# Shaping a minibinder against a thioredoxin family protein

The starting design was a 63-residue minibinder that rested two helices and their connecting loop against its target, a thioredoxin family protein from Chitinophagaceae. All structures here were computed, and the binding outcomes are predictions drawn from them, not measurements.

Target sequence: MSRTITRSHLQKEVITSGHLSLVHFRTDWSGACHIIAPVYEDLSNSYKGKVDFFSIDVEQETGIGTELGVPEIPTILFFRDGEVVDRVVGLISRTILVTRIEHALTATNKNTF

Starting design: SEEERKERMRKRVEASGKEAEKMIETGGYDLPAVYRTLIRMYKKYGVDERAALMEEKLAEALA

Backbone model:
Amino acid sequence: MSRTITRSHLQKEVITSGHLSLVHFRTDWSGACHIIAPVYEDLSNSYKGKVDFFSIDVEQETGIGTELGVPEIPTILFFRDGEVVDRVVGLISRTILVTRIEHALTATNKNTF
Amino acid sequence: SEEERKERMRKRVEASGKEAEKMIETGGYDLPAVYRTLIRMYKKYGVDERAALMEEKLAEALA
Repeated sequence: MSRTITRSHLQKEVITSGHLSLVHFRTDWSGACHIIAPVYEDLSNSYKGKVDFFSIDVEQETGIGTELGVPEIPTILFFRDGEVVDRVVGLISRTILVTRIEHALTATNKNTF
Repeated sequence: SEEERKERMRKRVEASGKEAEKMIETGGYDLPAVYRTLIRMYKKYGVDERAALMEEKLAEALA
């Protein structure tokens, strides 16, 4: 299952992690966020041990979306080695999200993004 | 006022939810899980008519 984290947890656990980490920027009022949530949670179980899944409530963490260049909700940022390596904006299908995760997992070297 | 804030939030939730309901028509979603989540959202914000509709959709999806 994904973990809801704060700004400080993002700094400590995601940015310093050697794992691929996904961070879902969401709100409780967004219908699109609610639609993607079951997919996100299911994938968090499927990728346990390979990819870490987190969520941030942008209304609880005021300003964090602007700080990270997140213009819309939902957005999923992909972090590896302290860097954003991919960004998925808006509602997407399970198939597209899986494709992006697999691309990120295989692009550990000089592959194109 | 608090009542005005609640009504604005209710309308925001309703509008966002209806837009999302259209998006799921494209397929590829776990519909029971989506409907359960939308029901919780609608009930939390007092959008009872849409919650009831989603309960009907959930029942259809489980049949």

On the binder's first helix, Met9, Arg12, Val13 and Ser16 gathered around target Trp29. Ser16 also hydrogen-bonded to the backbone of target Gly31, while Ala20, Met23 and Ile24 met target Gly31, Leu91 and Ile35, respectively. Tyr29, in the binder's loop, lay against target Ile35 and Leu91. From the second helix, Val34 touched target Ile35, Thr37 touched target His34, Met41 covered target Gly31 and His34, and Lys44 formed a salt bridge with target Asp28.

## Around target Ile35 and Gly31

With Tyr29→Gln in the binder's loop, predicted binding stayed about where it was. Glutamine only grazed target Ile35 and gave up the ring's contact with Leu91. Meanwhile, binder Thr37 gained hydrogen bonds to target His34 and a contact with Pro38, which may have compensated. The starting design remained the current lead.

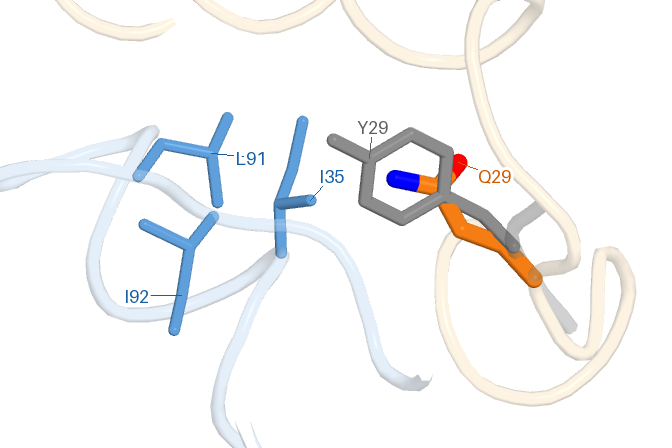
Tyr29→Gln near target Ile35, Leu91 and Ile92, with the old side chain in gray, the new one in orange and target residues in blue. Only one of the repeated predictions is pictured each time, with dashes for its possible hydrogen bonds; a bond that most other predictions lack is treated as absent in the text.

Ala20→Ile in the first helix greatly weakened predicted binding. Alanine had sat directly against target Gly31, and the isoleucine variant could not be placed reliably on the target. Because glycine lets a partner come very close to its backbone, there may have been no room for a larger, branched side chain.

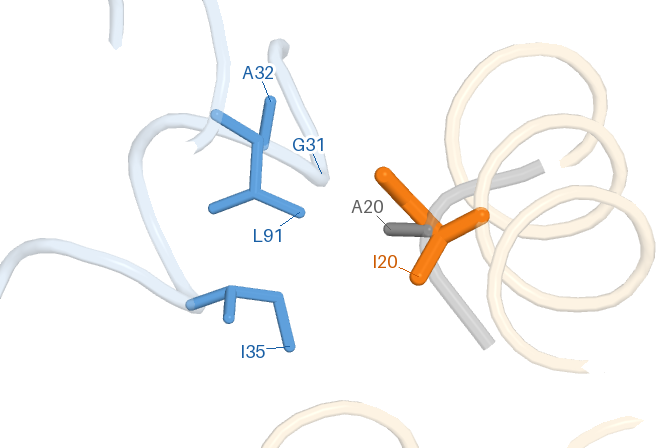
Ala20→Ile beside target Gly31, Ala32, Ile35 and Leu91.

There was reason to expect that Met41→Trp in the second helix would make binding stronger. Tryptophan kept methionine's contacts with target Gly31 and His34, extended over Trp29 and Ser30, and hydrogen-bonded to His34 and the Asp28 backbone. Binder Ser16 also gained a hydrogen bond to the target Trp29 backbone. A broad ring with a polar group apparently suited this surface, and the variant became the current lead.

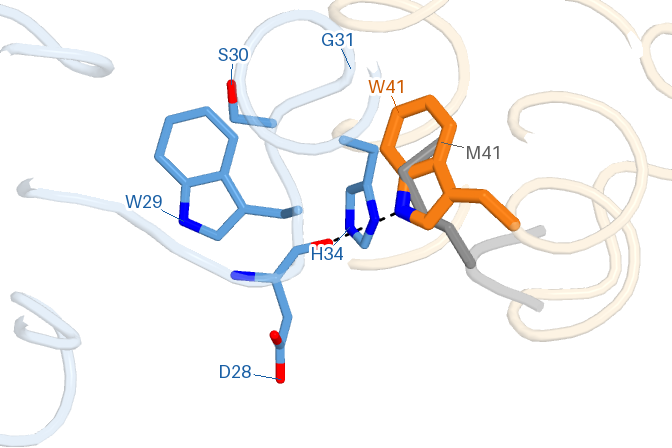
Met41→Trp with target Asp28, Trp29, Ser30, Gly31 and His34.

## The first helix and target Trp29

For the Arg12→Lys variant, the computed affinity held roughly steady. Lysine lay against target Trp29 as arginine had, and added a salt bridge to target Glu59. Both residues carry a positive charge on a long, flexible stem, which probably let one stand in for the other. The added bridge brought no clear benefit, and Arg12 stayed.

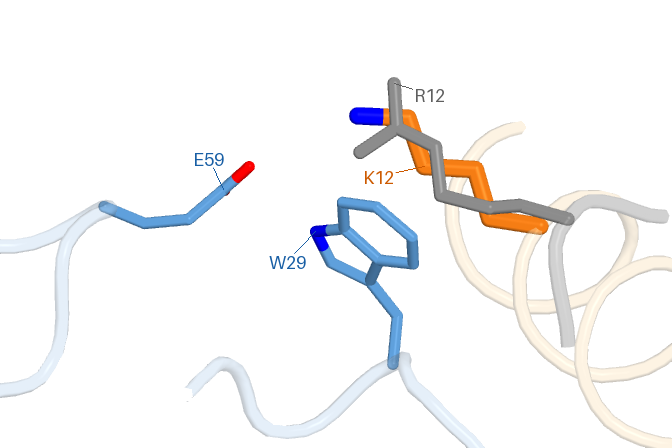
Arg12→Lys with target Trp29 and Glu59.

The Ser16→Phe variant showed sharply reduced binding in the predictions. Serine had nestled against target Trp29 and hydrogen-bonded to the backbone of both Trp29 and Gly31. With phenylalanine, no dependable bound arrangement emerged. Its ring cannot make those bonds and was probably too bulky for the space.

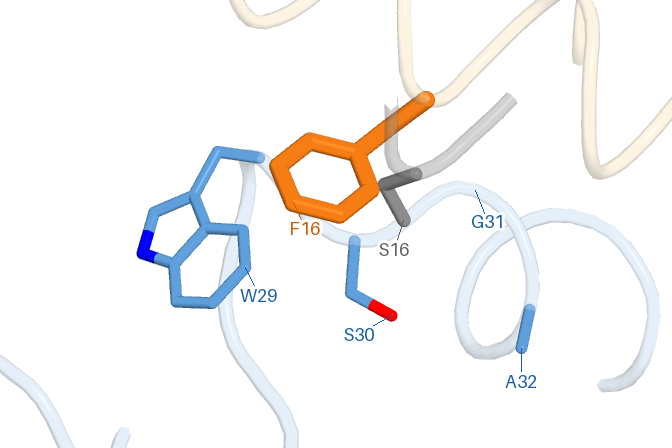
Ser16→Phe beside target Trp29, Ser30, Gly31 and Ala32.

Judged against the current lead, the predicted effect of Arg12→Asn was a reduction in binding. Asparagine scarcely reached target Trp29, suggesting that a short polar side chain could not replace arginine's long stem against the ring. A salt bridge between binder Lys44 and target Asp28 appeared but did not make up the difference.

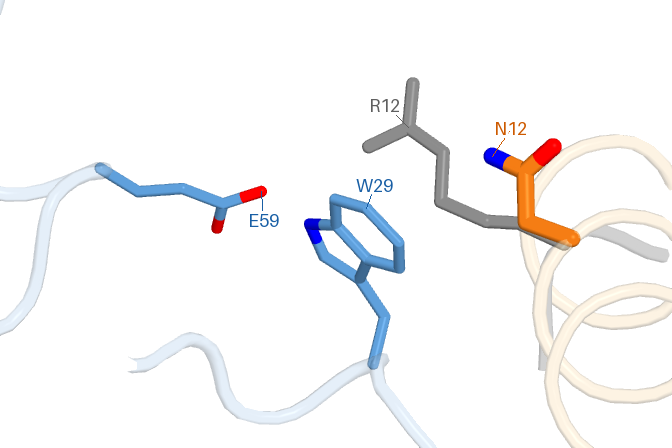
Arg12→Asn with target Trp29 and Glu59.

With Ser16→Asn, modelled binding went down. Asparagine still touched target Trp29 but lost both of serine's hydrogen bonds to the target backbone. That loss seemingly outweighed gains elsewhere: salt bridges from binder Arg12 and Lys44 to target Glu59 and Asp28, and a contact between binder Ala20 and target Ile35. A polar group can only form a hydrogen bond if its distance and angle fit.

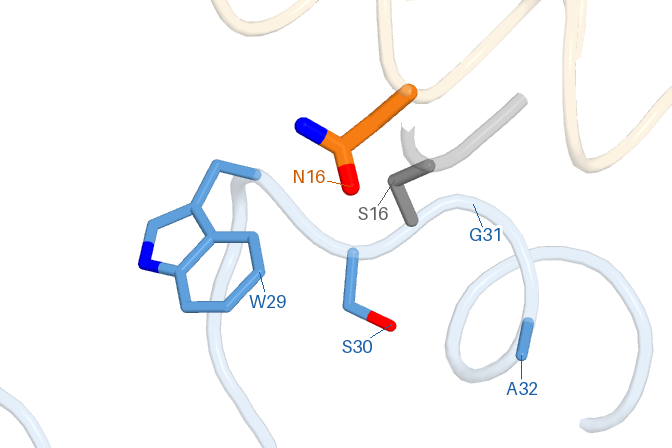
Ser16→Asn beside target Trp29, Ser30, Gly31 and Ala32.

## Along the target from Asp28 to His34

Trp41→Thr in the binder's second helix weakened predicted binding. Of tryptophan's many partners, threonine kept only target His34, and the binder shifted. Its Ser16 traded a hydrogen bond to target Gly31 for one to His34, its Glu19 took up contact with Gly31, and its Leu38 left target Ile35. Threonine was probably too small to hold the original arrangement.

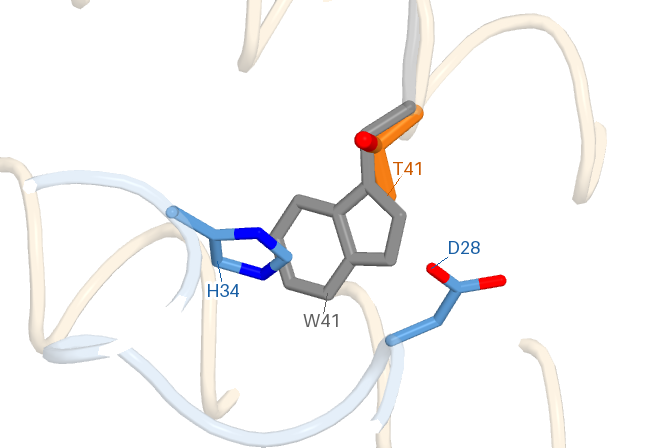
Trp41→Thr with target Asp28 and His34, the old binder superimposed on the new pose.

Met9→Leu in the first helix was expected to make binding neither appreciably stronger nor weaker. Leucine only brushed target Trp29, where methionine had made fuller contact. Binder Ile24 lost touch with target Ile35, while binder Tyr29 picked up target Ile92. Either these changes balanced or the methionine contact mattered little, and the current lead was unchanged.

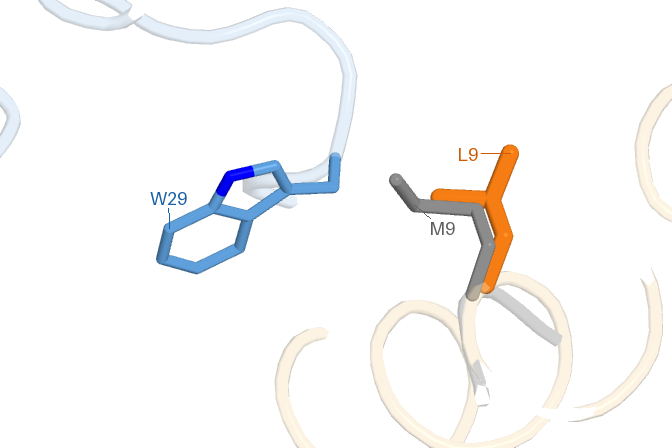
Met9→Leu next to target Trp29.

For the Trp41→Tyr variant, the predicted affinity improved greatly. Tyrosine covered the same target residues, Trp29, Ser30, Gly31 and His34, but hydrogen-bonded to the backbone of Trp29 and Gly31 in place of tryptophan's bonds to Asp28 and His34. Its hydroxyl can both donate and accept a hydrogen bond, which may suit this stretch of backbone especially well.

The surrounding contacts changed too. Binder Tyr45 bonded to the target Asp28 backbone, binder Arg12 paired with target Glu59, and binder Tyr29 exchanged target Ile35 for Ile92. Binder Ser16 lost its hydrogen bond to target Trp29, and binder Ile24 parted from target Ile35. The gain may reflect this whole rearrangement, and the variant became the current lead.

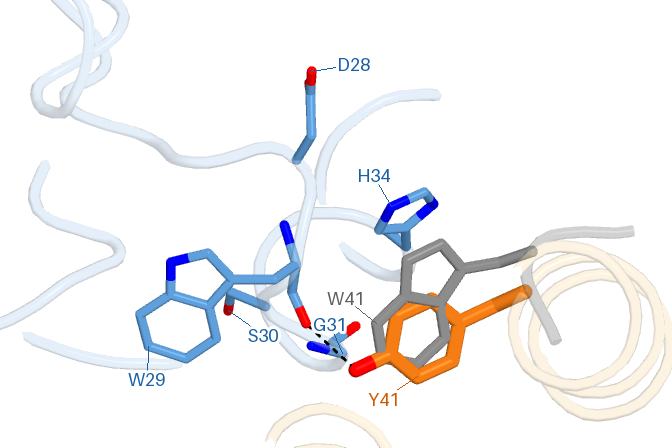
Trp41→Tyr with target Asp28, Trp29, Ser30, Gly31 and His34.

## The surface at target Ile35 and Leu91

The Tyr29→Glu variant showed much poorer computed binding. In the current lead, this loop tyrosine lay across target Leu91, Ile92 and Ser93, whereas glutamate reached only Ser93. Losing hydrophobic contact while placing a charge beside nonpolar residues was the likely cost. Neutral glutamine had been tolerated here, but in the starting design, so the comparison does not isolate charge.

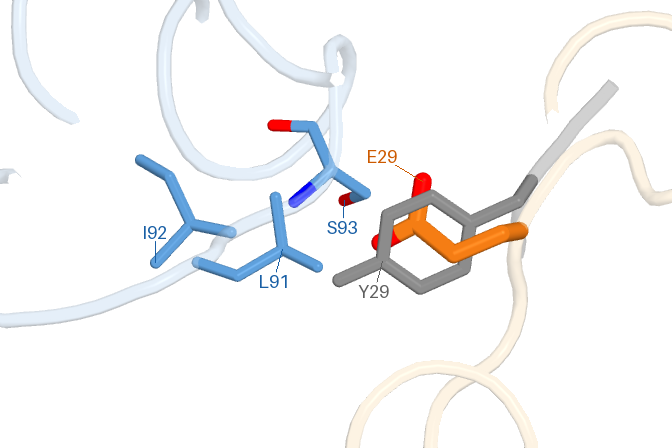
Tyr29→Glu with target Leu91, Ile92 and Ser93.

Against the current lead, the modelled effect of Val34→Thr in the second helix was essentially neutral. Threonine rested on target Ile35 just as valine had. The two have nearly the same branched shape, which apparently sufficed even with a hydroxyl replacing a methyl group. The substitution was not carried forward.

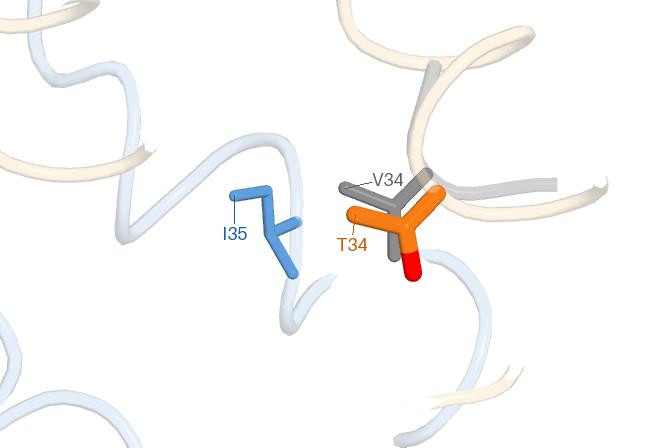
Val34→Thr next to target Ile35.

With Leu38→Asp, one turn along the same helix, predicted binding fell steeply. Leucine had made a hydrophobic contact with target Ile35, and the aspartate variant had no trustworthy position on the target. Burying a carboxylate against a nonpolar side chain strips away its water without supplying a partner, a plausible reason for the drop.

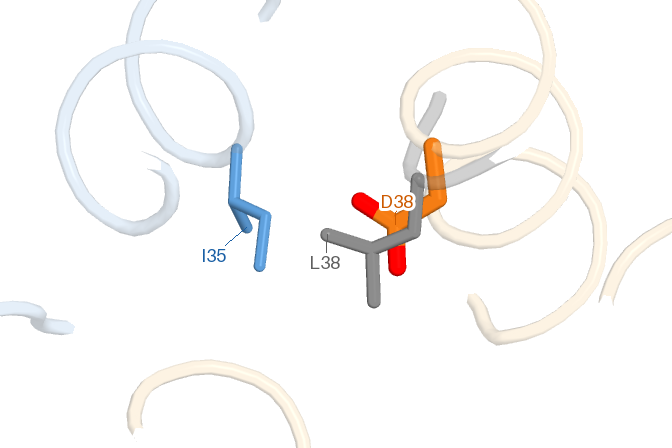
Leu38→Asp next to target Ile35.

## The binder's first helix and loop

Arg12→Tyr severely weakened computed binding. Arginine had lain along target Trp29 and paired with Glu59, but tyrosine found no lasting contact with the target. Binder Val13 and Ser16 also came away from target Trp29. The rigid, uncharged ring thus seemed to unsettle its neighbours as well as forfeit arginine's own interactions.

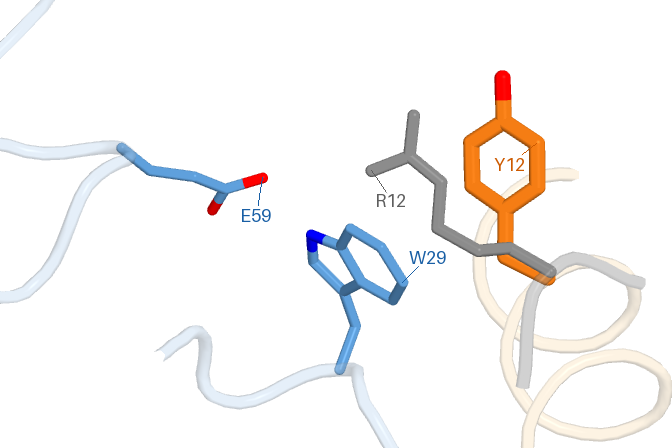
Arg12→Tyr with target Trp29 and Glu59.

There was reason to expect that Gly28→Val in the binder's loop would leave binding much the same. Glycine and valine alike only skimmed target Ser93, so the added side chain probably had little to grip or collide with. The current lead kept its glycine.

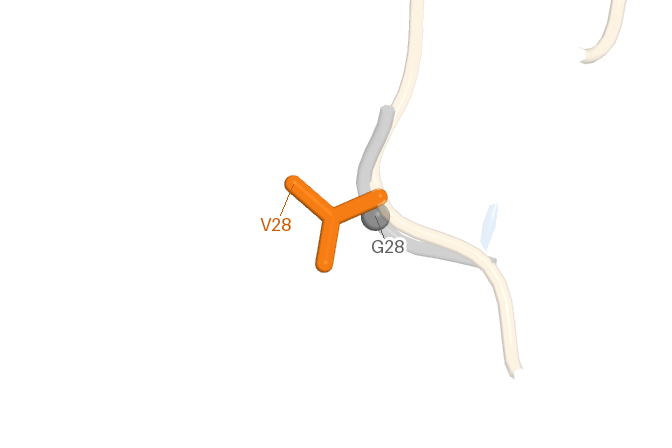
Gly28→Val, with no target residue near enough to be drawn.

The Ser16→Arg variant showed greatly reduced binding in the model. Arginine stayed in contact with target Trp29 but lost serine's hydrogen bond to the Gly31 backbone, and the salt bridge between binder Arg12 and target Glu59 disappeared. As with phenylalanine and asparagine, a larger residue seemed unable to reproduce serine's close fit.

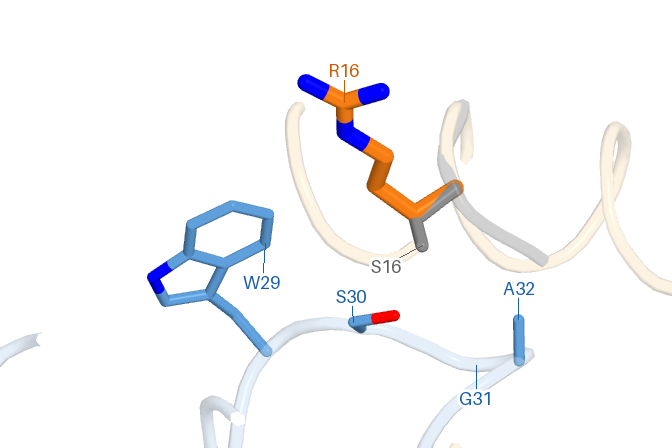
Ser16→Arg beside target Trp29, Ser30, Gly31 and Ala32.

## The interface as a whole

The best design overall was the Tyr41 variant. It differed from the start only by Met41→Tyr, reached by way of tryptophan, yet it was predicted to bind far better, and its interface was modelled with confidence.

Final design: SEEERKERMRKRVEASGKEAEKMIETGGYDLPAVYRTLIRYYKKYGVDERAALMEEKLAEALA

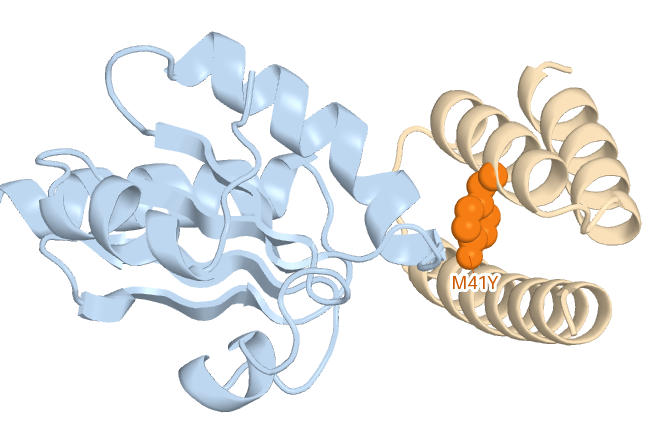
The final complex, with the target in pale blue, the binder in pale orange and the side chain from Met41→Tyr as orange spheres.

The predictions favored a binder that both covered the target's Trp29 to Gly31 stretch and hydrogen-bonded to its backbone. At binder position 41, that meant an aromatic ring with a polar group, tyrosine above tryptophan. At position 16 it meant the small serine, which outperformed every larger residue tried. Position 12 did best with a long, positive side chain, arginine or lysine, able to lie along target Trp29 and reach Glu59.

They also favored nonpolar cover for the neighbouring surface, with binder Leu38 on target Ile35 and, in the final design, binder Tyr29 on target Leu91 and Ile92. Binder positions 9, 28 and 34 each tolerated the one substitution tried, without clear gain. The changes to avoid in the binder were added bulk at 16 or 20, a small residue at 41, a short or aromatic one at 12, and a negative charge at 29 or 38.